# Side-chain changes in an antibody Fv against a DUF2835 protein

The target is a DUF2835 domain-containing protein from Thiohalophilus sp.

Target sequence: MQQITFSLDLSGGQCEKYYAGRVRYVQVQSDDGRQVRFPARALLPYIGHDGVYGRFVLQLDAGNRLIALERLC

Starting Fv, numbered sequentially along each chain: VH: QVQLVQSGAEVKKPGSSVKVSCKASGYTLTSLYFNWVRQAPGQGLEWIGQISLSDGKTNYNAKFQGRVTITVDKSTTTAYMELSSLRSEDTAVYFCAGETSGADTGAMFYWGQGTTVTVSS VL: DIQMTQSPSSLSASVGDRVTITCKASQDISNYLAWYQQKPGKAPKFLIYYAKFPAWGVPDRFSGSGSGTDFTLTISSLQPEDFATYFCQQILSTPWTFGQGTKLEIK

Folding the sequences together gives this model.
């Protein structure tokens, strides 16, 4: 299992493209500088009316498939 | 992912109280709100109230104010809902439901299996 | 309190049908609406966030639309597992309120 950490600081307006369905993937820069993509639907439980904020971990299996997106803080 | 596991079914007499538990497990729970929602046989969903795991603040549906107490134990990540002065119309399935955005948006992404409470003589 | 009214209260349909369920709010709730699916004896399952955004694992045949006071859930090609009761919920402010439900039955 591989873990990739990153931060999010997206306002409600910046999140709209994901829940409006215009963009199916979220692309982020990890703490170690990599560009990483994951399905936008994985963010849904963490989106509030003011947006999404905090530190996250992307957990991947040996084949680089998404196991989970989890909030760290 | 958050998982919610509730206590077992209860049979109660009118005038008594019931206390239902809901244990959360999973990854980071610092943004978890527990909601309690009930469903009488053949009826819709009725929100009872909520509690924030992080600060313990409650908000109750006015219909239940004075009869319901919602508490949380942070060390076990368990919420409790106690309903007093039970009547036959309190017969329902009681669900706990969780939201994880860190705000009380009402979006209940995670649900316990439900706890059947039967109030009869 | 924000009242949520669904129509119809029940609906008979066949596999493969396109079905539409509506939800009306007593006041403007912008896009602050969720949809849930509930099968008999089970807890509700979260289906749609912010009127239009399907949750993880929700099939593409489910879509939501609307804003303000009038909202619609559409199932484009009904499958056997879709026979259930559907609830809308306003997610704007407490007390959280649900529509009375729409029972979707096999014809």
């Amino acid at each position: 299992m591989q873990q990739i950490t990153f931060s999010l600081d997206l306002s409600g307006g910046q999140c709209e493209k994901y829940y409006a369905g215009r963009v199916r993937y979220v692309q982020v820069q990890s703490d170690d500088g990599r560009q990483v993509r994951f399905p936008a639907r994985a963010l849904l439980p963490y989106i509030g009316h003011d947006g999404v904020y905090g530190r996250f971990v992307l957990q991947l299996d040996a084949g680089n498939r998404l196991i989970a997106l989890e909030r760290l803080c | 992912q958050v998982q919610l596991v509730q206590s077992g079914a209860e049979v109660k007499k009118p005038g008594s109280s019931v206390k239902v538990s809901c244990k959360a497990s999973g990854y980071t729970l610092t943004s978890l709100y527990f909601n309690w929602v009930r469903q009488a046989p053949g009826q819709g969903l009725e929100w009872i109230g909520q509690i924030s795991l992080s600060d313990g603040k409650t908000n109750y549906n006015a219909k239940f104010q004075g009869r319901v107490t919602i508490t949380v134990d942070k060390s076990t990540t368990t919420a409790y809902m106690e309903l007093s002065s039970l009547r036959s119309e309190d017969t329902a399935v009681y669900f706990c439901a969780g939201e994880t955005s860190g705000a009380d948006t009402g979006a209940m992404f995670y649900w316990g299996q439900g706890t059947t409470v039967t109030v009869s003589s | 309190d924000i009242q949520m009214t669904q129509s119809p209260s029940s609906l008979s349909a066949s596999v493969g049908d396109r079905v539409t369920i509506t939800c009306k709010a007593s006041q403007d709730i912008s896009n602050y609406l969720a949809w849930y699916q509930q099968k008999p004896g089970k807890a509700p399952k979260f289906l749609i966030y912010y009127a239009k955004f399907p949750a993880w694992g929700v099939p593409d045949r489910f879509s939501g639309s609307g804003s303000g006071t009038d909202f619609t859930l559409t199932i484009s090609s009904l499958q056997p597992e879709d026979f259930a009761t559907y609830f809308c919920q306003q997610i704007l402010s407490t007390p959280w309120t649900f529509g009375q439900g729409t029972k979707l039955e096999i014809k």

Binding is never measured here; all structures and outcomes are computed predictions.

## Design 1: VL Y32F, Y50F and I91P

Following VL Y32F, Y50F and I91P, predicted binding is far worse than for the starting Fv, the first running best. No reliable pose emerges. All three original residues contact target H49. Phenylalanine lacks the hydroxyl available to VL Y50 for hydrogen bonding, and proline constrains a backbone that bonds to H49, so either loss could matter.

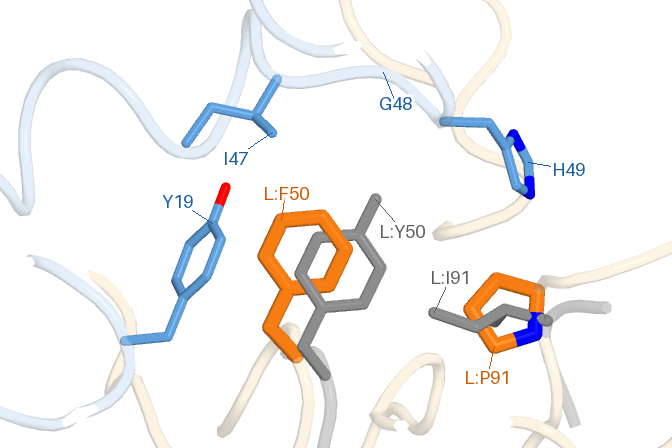
VL Y50F and I91P near target Y19 and I47–H49, with old side chains gray, new ones orange and target residues blue. The close-ups each come from a single predicted structure, whose polar contacts are dashed; some don't hold up in repeat predictions, and the text doesn't count them.

## Design 2: VH S101L and Y110W, VL Y49R

Set against the running best, the variant with VH S101L, VH Y110W and VL Y49R is far inferior in predicted binding. Its placement is uncertain. The original VH residues contact target P45, while VL Y49 lies against target L44 and I47, a hydrophobic patch probably ill-suited to arginine's charge.

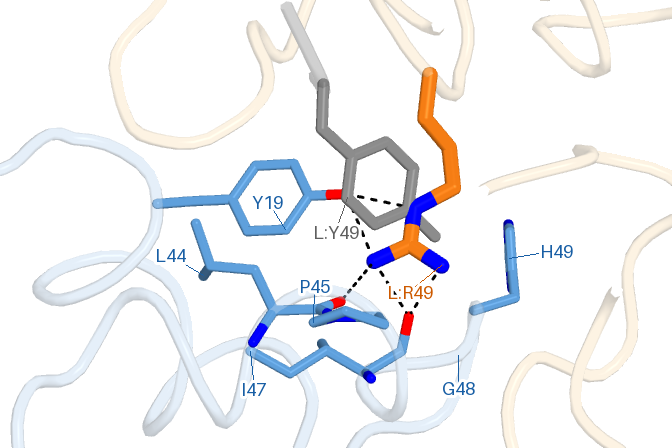
VL Y49R near target L44, P45 and I47.

## Design 3: VH Y27R and A103S, VL F53W

Carrying VH Y27R, VH A103S and VL F53W, the Fv is predicted to outperform the running best. VH R27 adds a salt bridge to target E70, where tyrosine only packed, and hydrogen-bonds to Q59. The larger VL W53 ring keeps target Y18, Y19, A40 and L44, trading R41 for I47. VH S103 only grazes the target, and VL N31 gains a hydrogen bond to Y19. The credit cannot be divided, and all three changes carry forward.

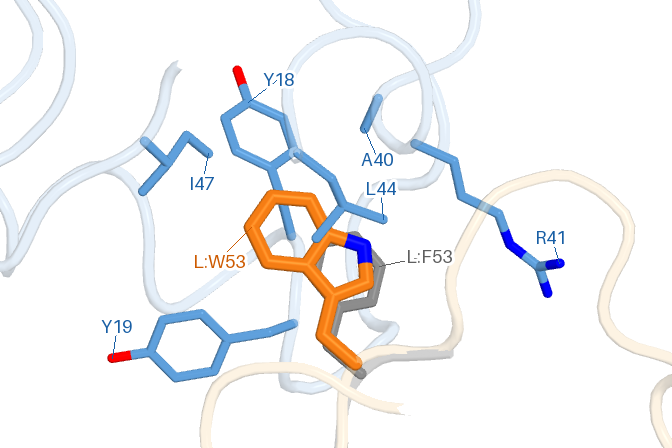
VL F53W among target Y18, Y19, A40, R41, L44 and I47.

## Design 4: VL N31H

Following VL N31H, the target is expected to be bound better than by the running best. Histidine keeps the hydrogen bond to target Y19 and adds ring packing, which plausibly explains the gain. VL W53 also reaches target R41. These additions appear to outweigh the lost bonds from VL V58 and D60 to R41 and from VH Q1 to target Y46. The change is kept.

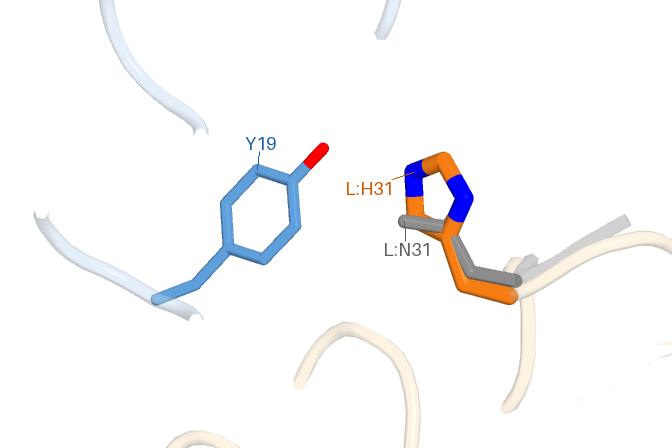
VL N31H beside target Y19.

## Design 5: VH S101H, VL Y32W and Y50W

Compared with the running best, the variant with VH S101H, VL Y32W and VL Y50W has far inferior modelled binding. It finds no dependable pose. Serine at VH 101 sits backbone to backbone with target P45, and both VL tyrosines pack against target H49. Three larger side chains may crowd these close contacts.

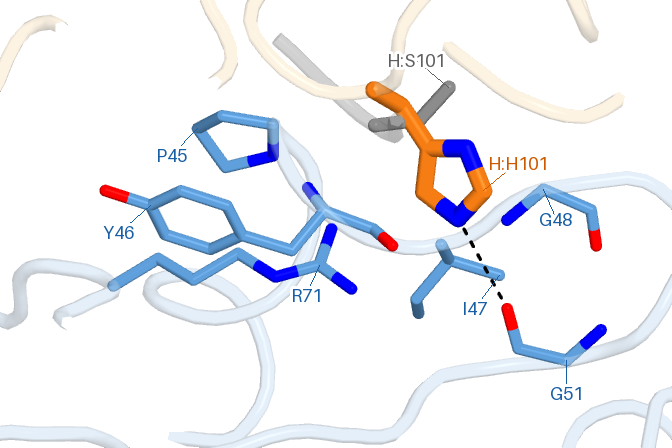
VH S101H near target P45, Y46 and R71.

## Design 6: VH S31P, VL W53L and A55S

With VH S31P, VL W53L and VL A55S, the Fv underperforms the running best in predicted binding. Leucine covers target Y18, Y19 and L44 but misses A40, R41 and I47. VH 31 loses its hydrogen bond to target R71, VL 55 its backbone bond to R41, and VH R27 its salt bridge. New contacts with target Y46 and H49 apparently do not compensate.

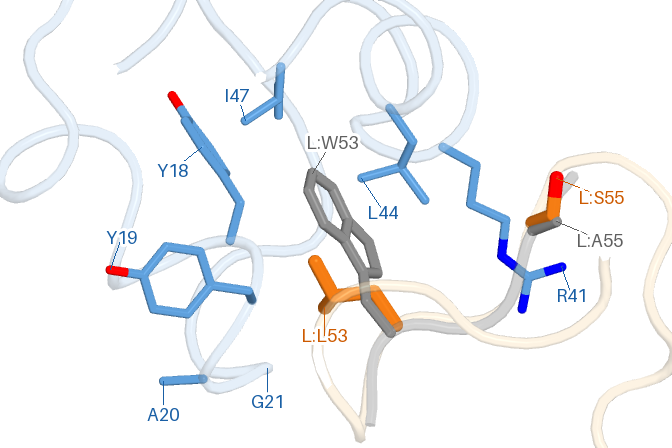
VL W53L and A55S near target Y18, Y19, R41 and L44.

## Design 7: VH S101V and S103E, VL I91F

Following VH S101V, VH S103E and VL I91F, computed binding is far worse than for the running best. The complex is not modelled reliably. Branched valine replaces the serine against target P45, glutamate brings charge near G48, and phenylalanine adds bulk at H49. Any of them could disturb the fit along this stretch.

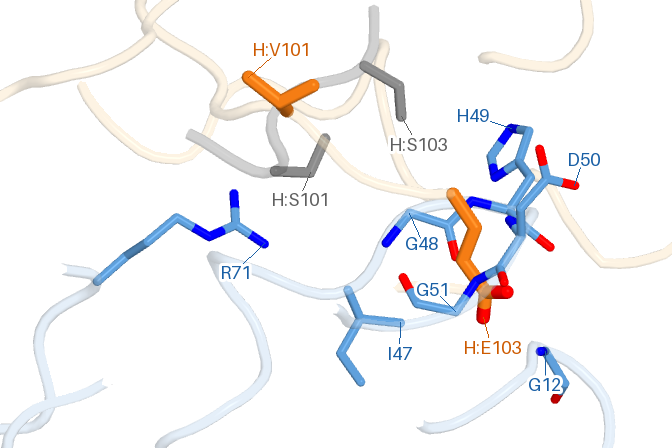
VH S101V and S103E near target G48, H49 and R71, with the variant laid onto the earlier design's pose.

## Design 8: VH R27Y and F109Y, VL W53I

Against the running best, the variant with VH R27Y, VH F109Y and VL W53I proves far inferior in predicted binding. Isoleucine retains only target Y19 and L44 from tryptophan's broad footprint. VH Y27 reaches target Q59 but cannot form the E70 salt bridge, and VH Y109 keeps P45 but loses L44. VL H31 also loses its hydrogen bond to Y19.

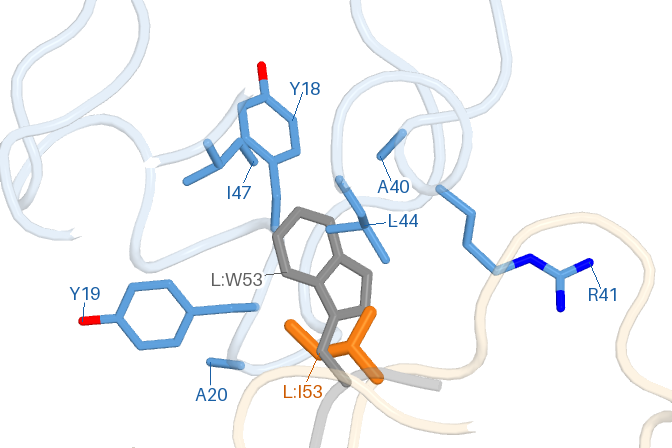
VL W53I near target Y18, Y19 and L44.

## Design 9: VH G102E

Carrying VH G102E alone, the Fv is predicted to fall far short of the running best. Glycine only brushes target R71. Glutamate could in principle pair with that arginine, yet no trustworthy pose results. Its length or charge may not suit this part of CDR-H3.

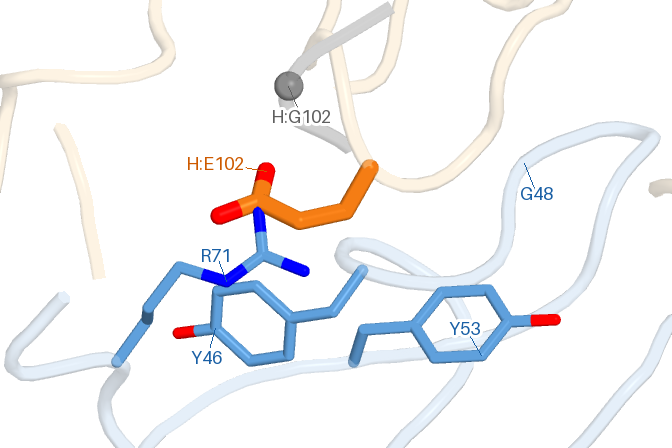
VH G102E near target Y46, Y53 and R71, with the variant laid onto the earlier design's pose.

## Design 10: VH T28E and F109W, VL K52W

Following VH T28E, VH F109W and VL K52W, the target is expected to be bound worse than by the running best. VH E28 trades target Y46 for L72 and packs on R71 without a salt bridge. VH W109 keeps target L44 and P45, and VL W52 gains packing on Y19 and A20. VH S101 loses its backbone bond to R71, but the contacts give no clear explanation.

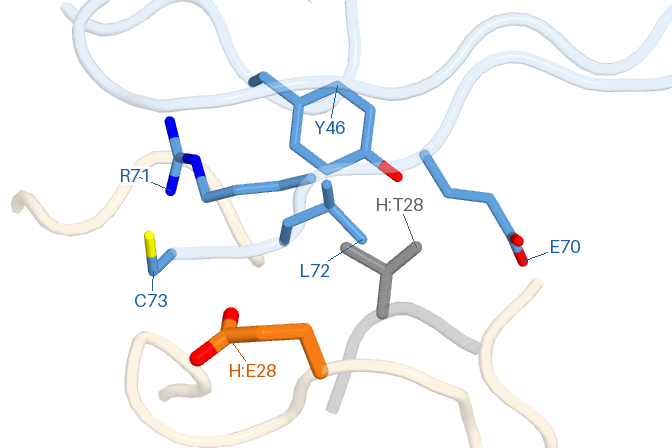
VH T28E near target Y46, R71 and L72.

## Design 11: VH R27Y and S103A, VL W53Y

Set beside the running best, the variant with VH R27Y, VH S103A and VL W53Y is far inferior in computed binding. VL Y53 touches only target Y19 and A20, suggesting that not just any ring fills this patch. VH Y27 packs more widely but forfeits the salt bridge, while VH 103 still just skims target G48. VL H31 loses Y19, and VH T100 its bond to R71.

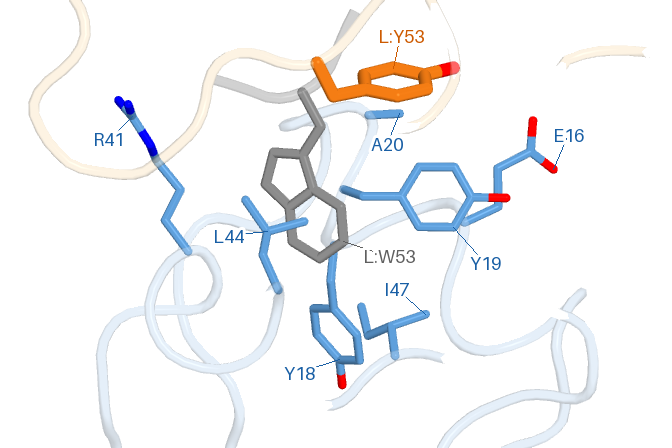
VL W53Y near target Y19, A20 and L44.

## Design 12: VH S103Y, VL Y50F and L92F

With VH S103Y, VL Y50F and VL L92F, the Fv greatly underperforms the running best in predicted binding. No pose is well supported. Two rings replace residues at the fringe of target G48 and H49, and VL 50 loses its hydroxyl. Crowding and lost hydrogen bonding are both plausible causes.

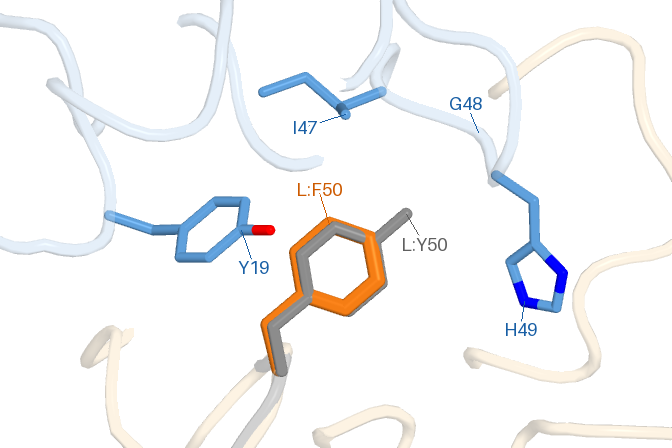
VL Y50F near target Y19, G48 and H49.

## Design 13: VH S101R and S103N, VL Y50D

Following VH S101R, VH S103N and VL Y50D, modelled binding is far worse than for the running best. The Fv has no clear placement. Aspartate removes the ring that packs on target Y19, I47 and H49, and arginine puts a long cation near target R71. Their effects cannot be separated from that of VH N103.

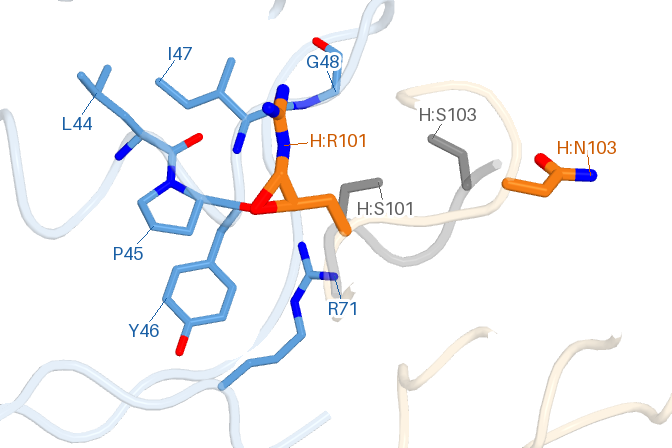
VH S101R and S103N near target P45, G48 and R71.

## Design 14: VH T28N and S101Y, VL I91V

Relative to the running best, the variant with VH T28N, VH S101Y and VL I91V has far inferior predicted binding. Its pose is again unreliable. Both original VH residues contact target Y46 and R71, and VL I91 packs on H49. Tyrosine is much the largest change in size, making it a suspect.

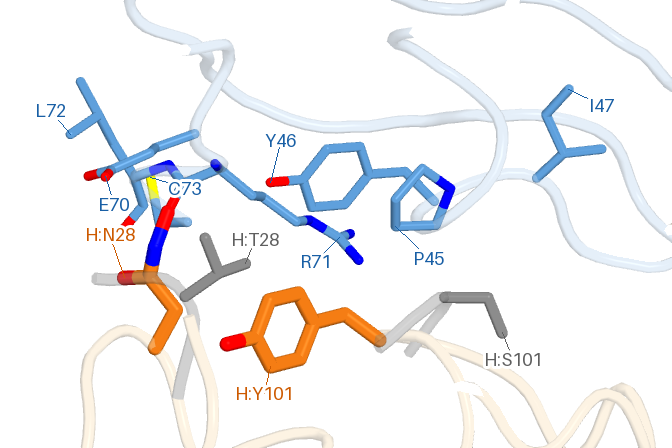
VH S101Y and T28N near target P45, Y46 and R71.

## Design 15: VH R27Y, VL H31N and W53L

Carrying VH R27Y, VL H31N and VL W53L, the Fv is predicted to underperform the running best. VL N31 makes no lasting contact with target Y19, and VL L53 reaches only Y19 and L44. VH Y27 again swaps the E70 salt bridge for contacts with target Q59 and its surroundings, and VH S31 loses its bond to R71.

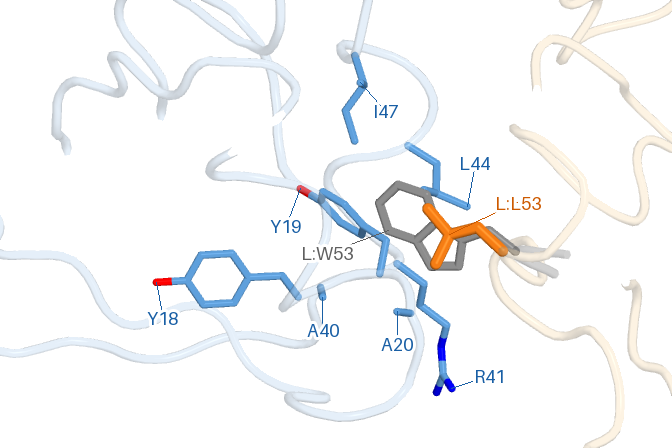
VL W53L near target Y18, Y19 and L44.

## Design 16: VH L29F, G102N and D104G

Following VH L29F, G102N and D104G, the target is expected to be bound far better than by the running best. VH N102 hydrogen-bonds to target R71 and the backbone of Y53. Its short, neutral amide can both donate and accept, which may suit a place where glutamate fares badly. VH F29 and G104, like their predecessors, make no stable target contact, but could help by reshaping their loops. VH T30 gains target C73, while VH T28, S31 and S101 lose R71. All three changes are kept.

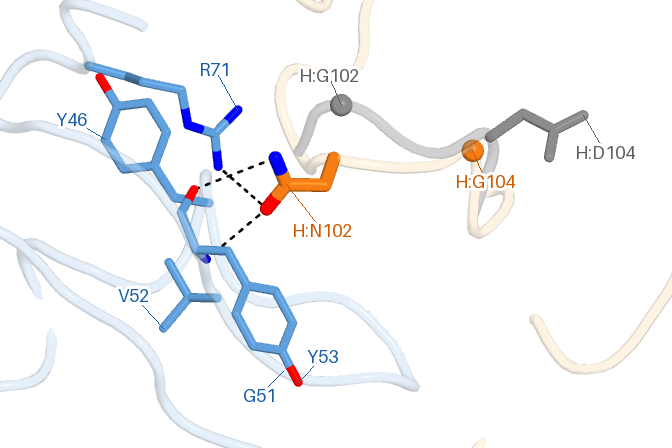
VH G102N and D104G near target Y53 and R71.

## Design 17: VH S101W

Set against the running best, the VH S101W variant is far inferior in predicted binding. No credible pose remains. Serine's backbone bonds to that of target P45, and this lone change suggests that such a close approach leaves no room for bulk. That reading fits the designs carrying leucine, histidine, valine, arginine or tyrosine here, though each has other changes.

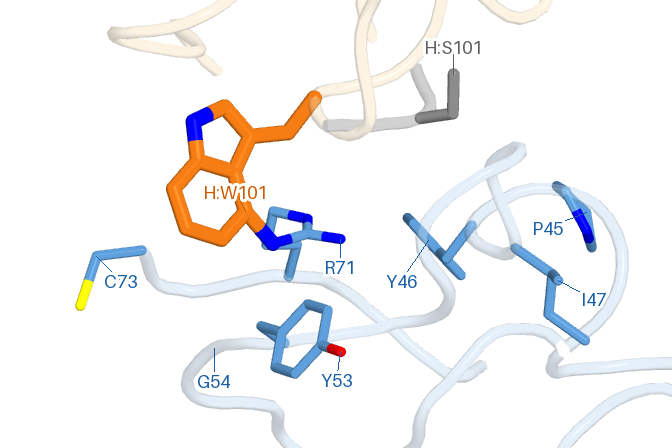
VH S101W near target P45, Y46 and R71.

## The resulting Fv

Design 16 is the best overall, with a confidently modelled interface and far better predicted binding than the starting Fv. It carries VH Y27R, L29F, G102N, A103S and D104G, plus VL N31H and F53W.

Final sequence: VH: QVQLVQSGAEVKKPGSSVKVSCKASGRTFTSLYFNWVRQAPGQGLEWIGQISLSDGKTNYNAKFQGRVTITVDKSTTTAYMELSSLRSEDTAVYFCAGETSNSGTGAMFYWGQGTTVTVSS VL: DIQMTQSPSSLSASVGDRVTITCKASQDISHYLAWYQQKPGKAPKFLIYYAKWPAWGVPDRFSGSGSGTDFTLTISSLQPEDFATYFCQQILSTPWTFGQGTKLEIK

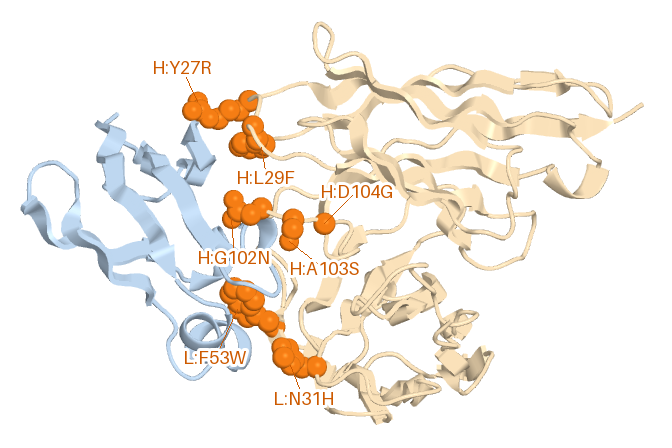
The whole final complex, with the target pale blue, the Fv pale orange and side chains that differ from the start as orange spheres.

## What the target wants

The predictions favor broad aromatic cover of target Y18, Y19, A40, R41, L44 and I47 by tryptophan at VL 53, with histidine at VL 31 packing on and hydrogen-bonding to Y19. They favor keeping VL Y32, Y49, Y50 and I91 around target I47–H49, and VH F109 on L44 and P45, although these are only ever changed in combinations.

In CDR-H3, they favor small serine at VH 101 against the P45 backbone and asparagine at VH 102 reaching Y53 and R71, the latter alongside VH F29 and G104. Arginine at VH 27 complements target E70, though its contribution is never isolated.

The clearest things to avoid are bulk at VH 101 and glutamate at VH 102. Designs that shrink VL 53 or replace VL Y50 also consistently have poorer predicted binding.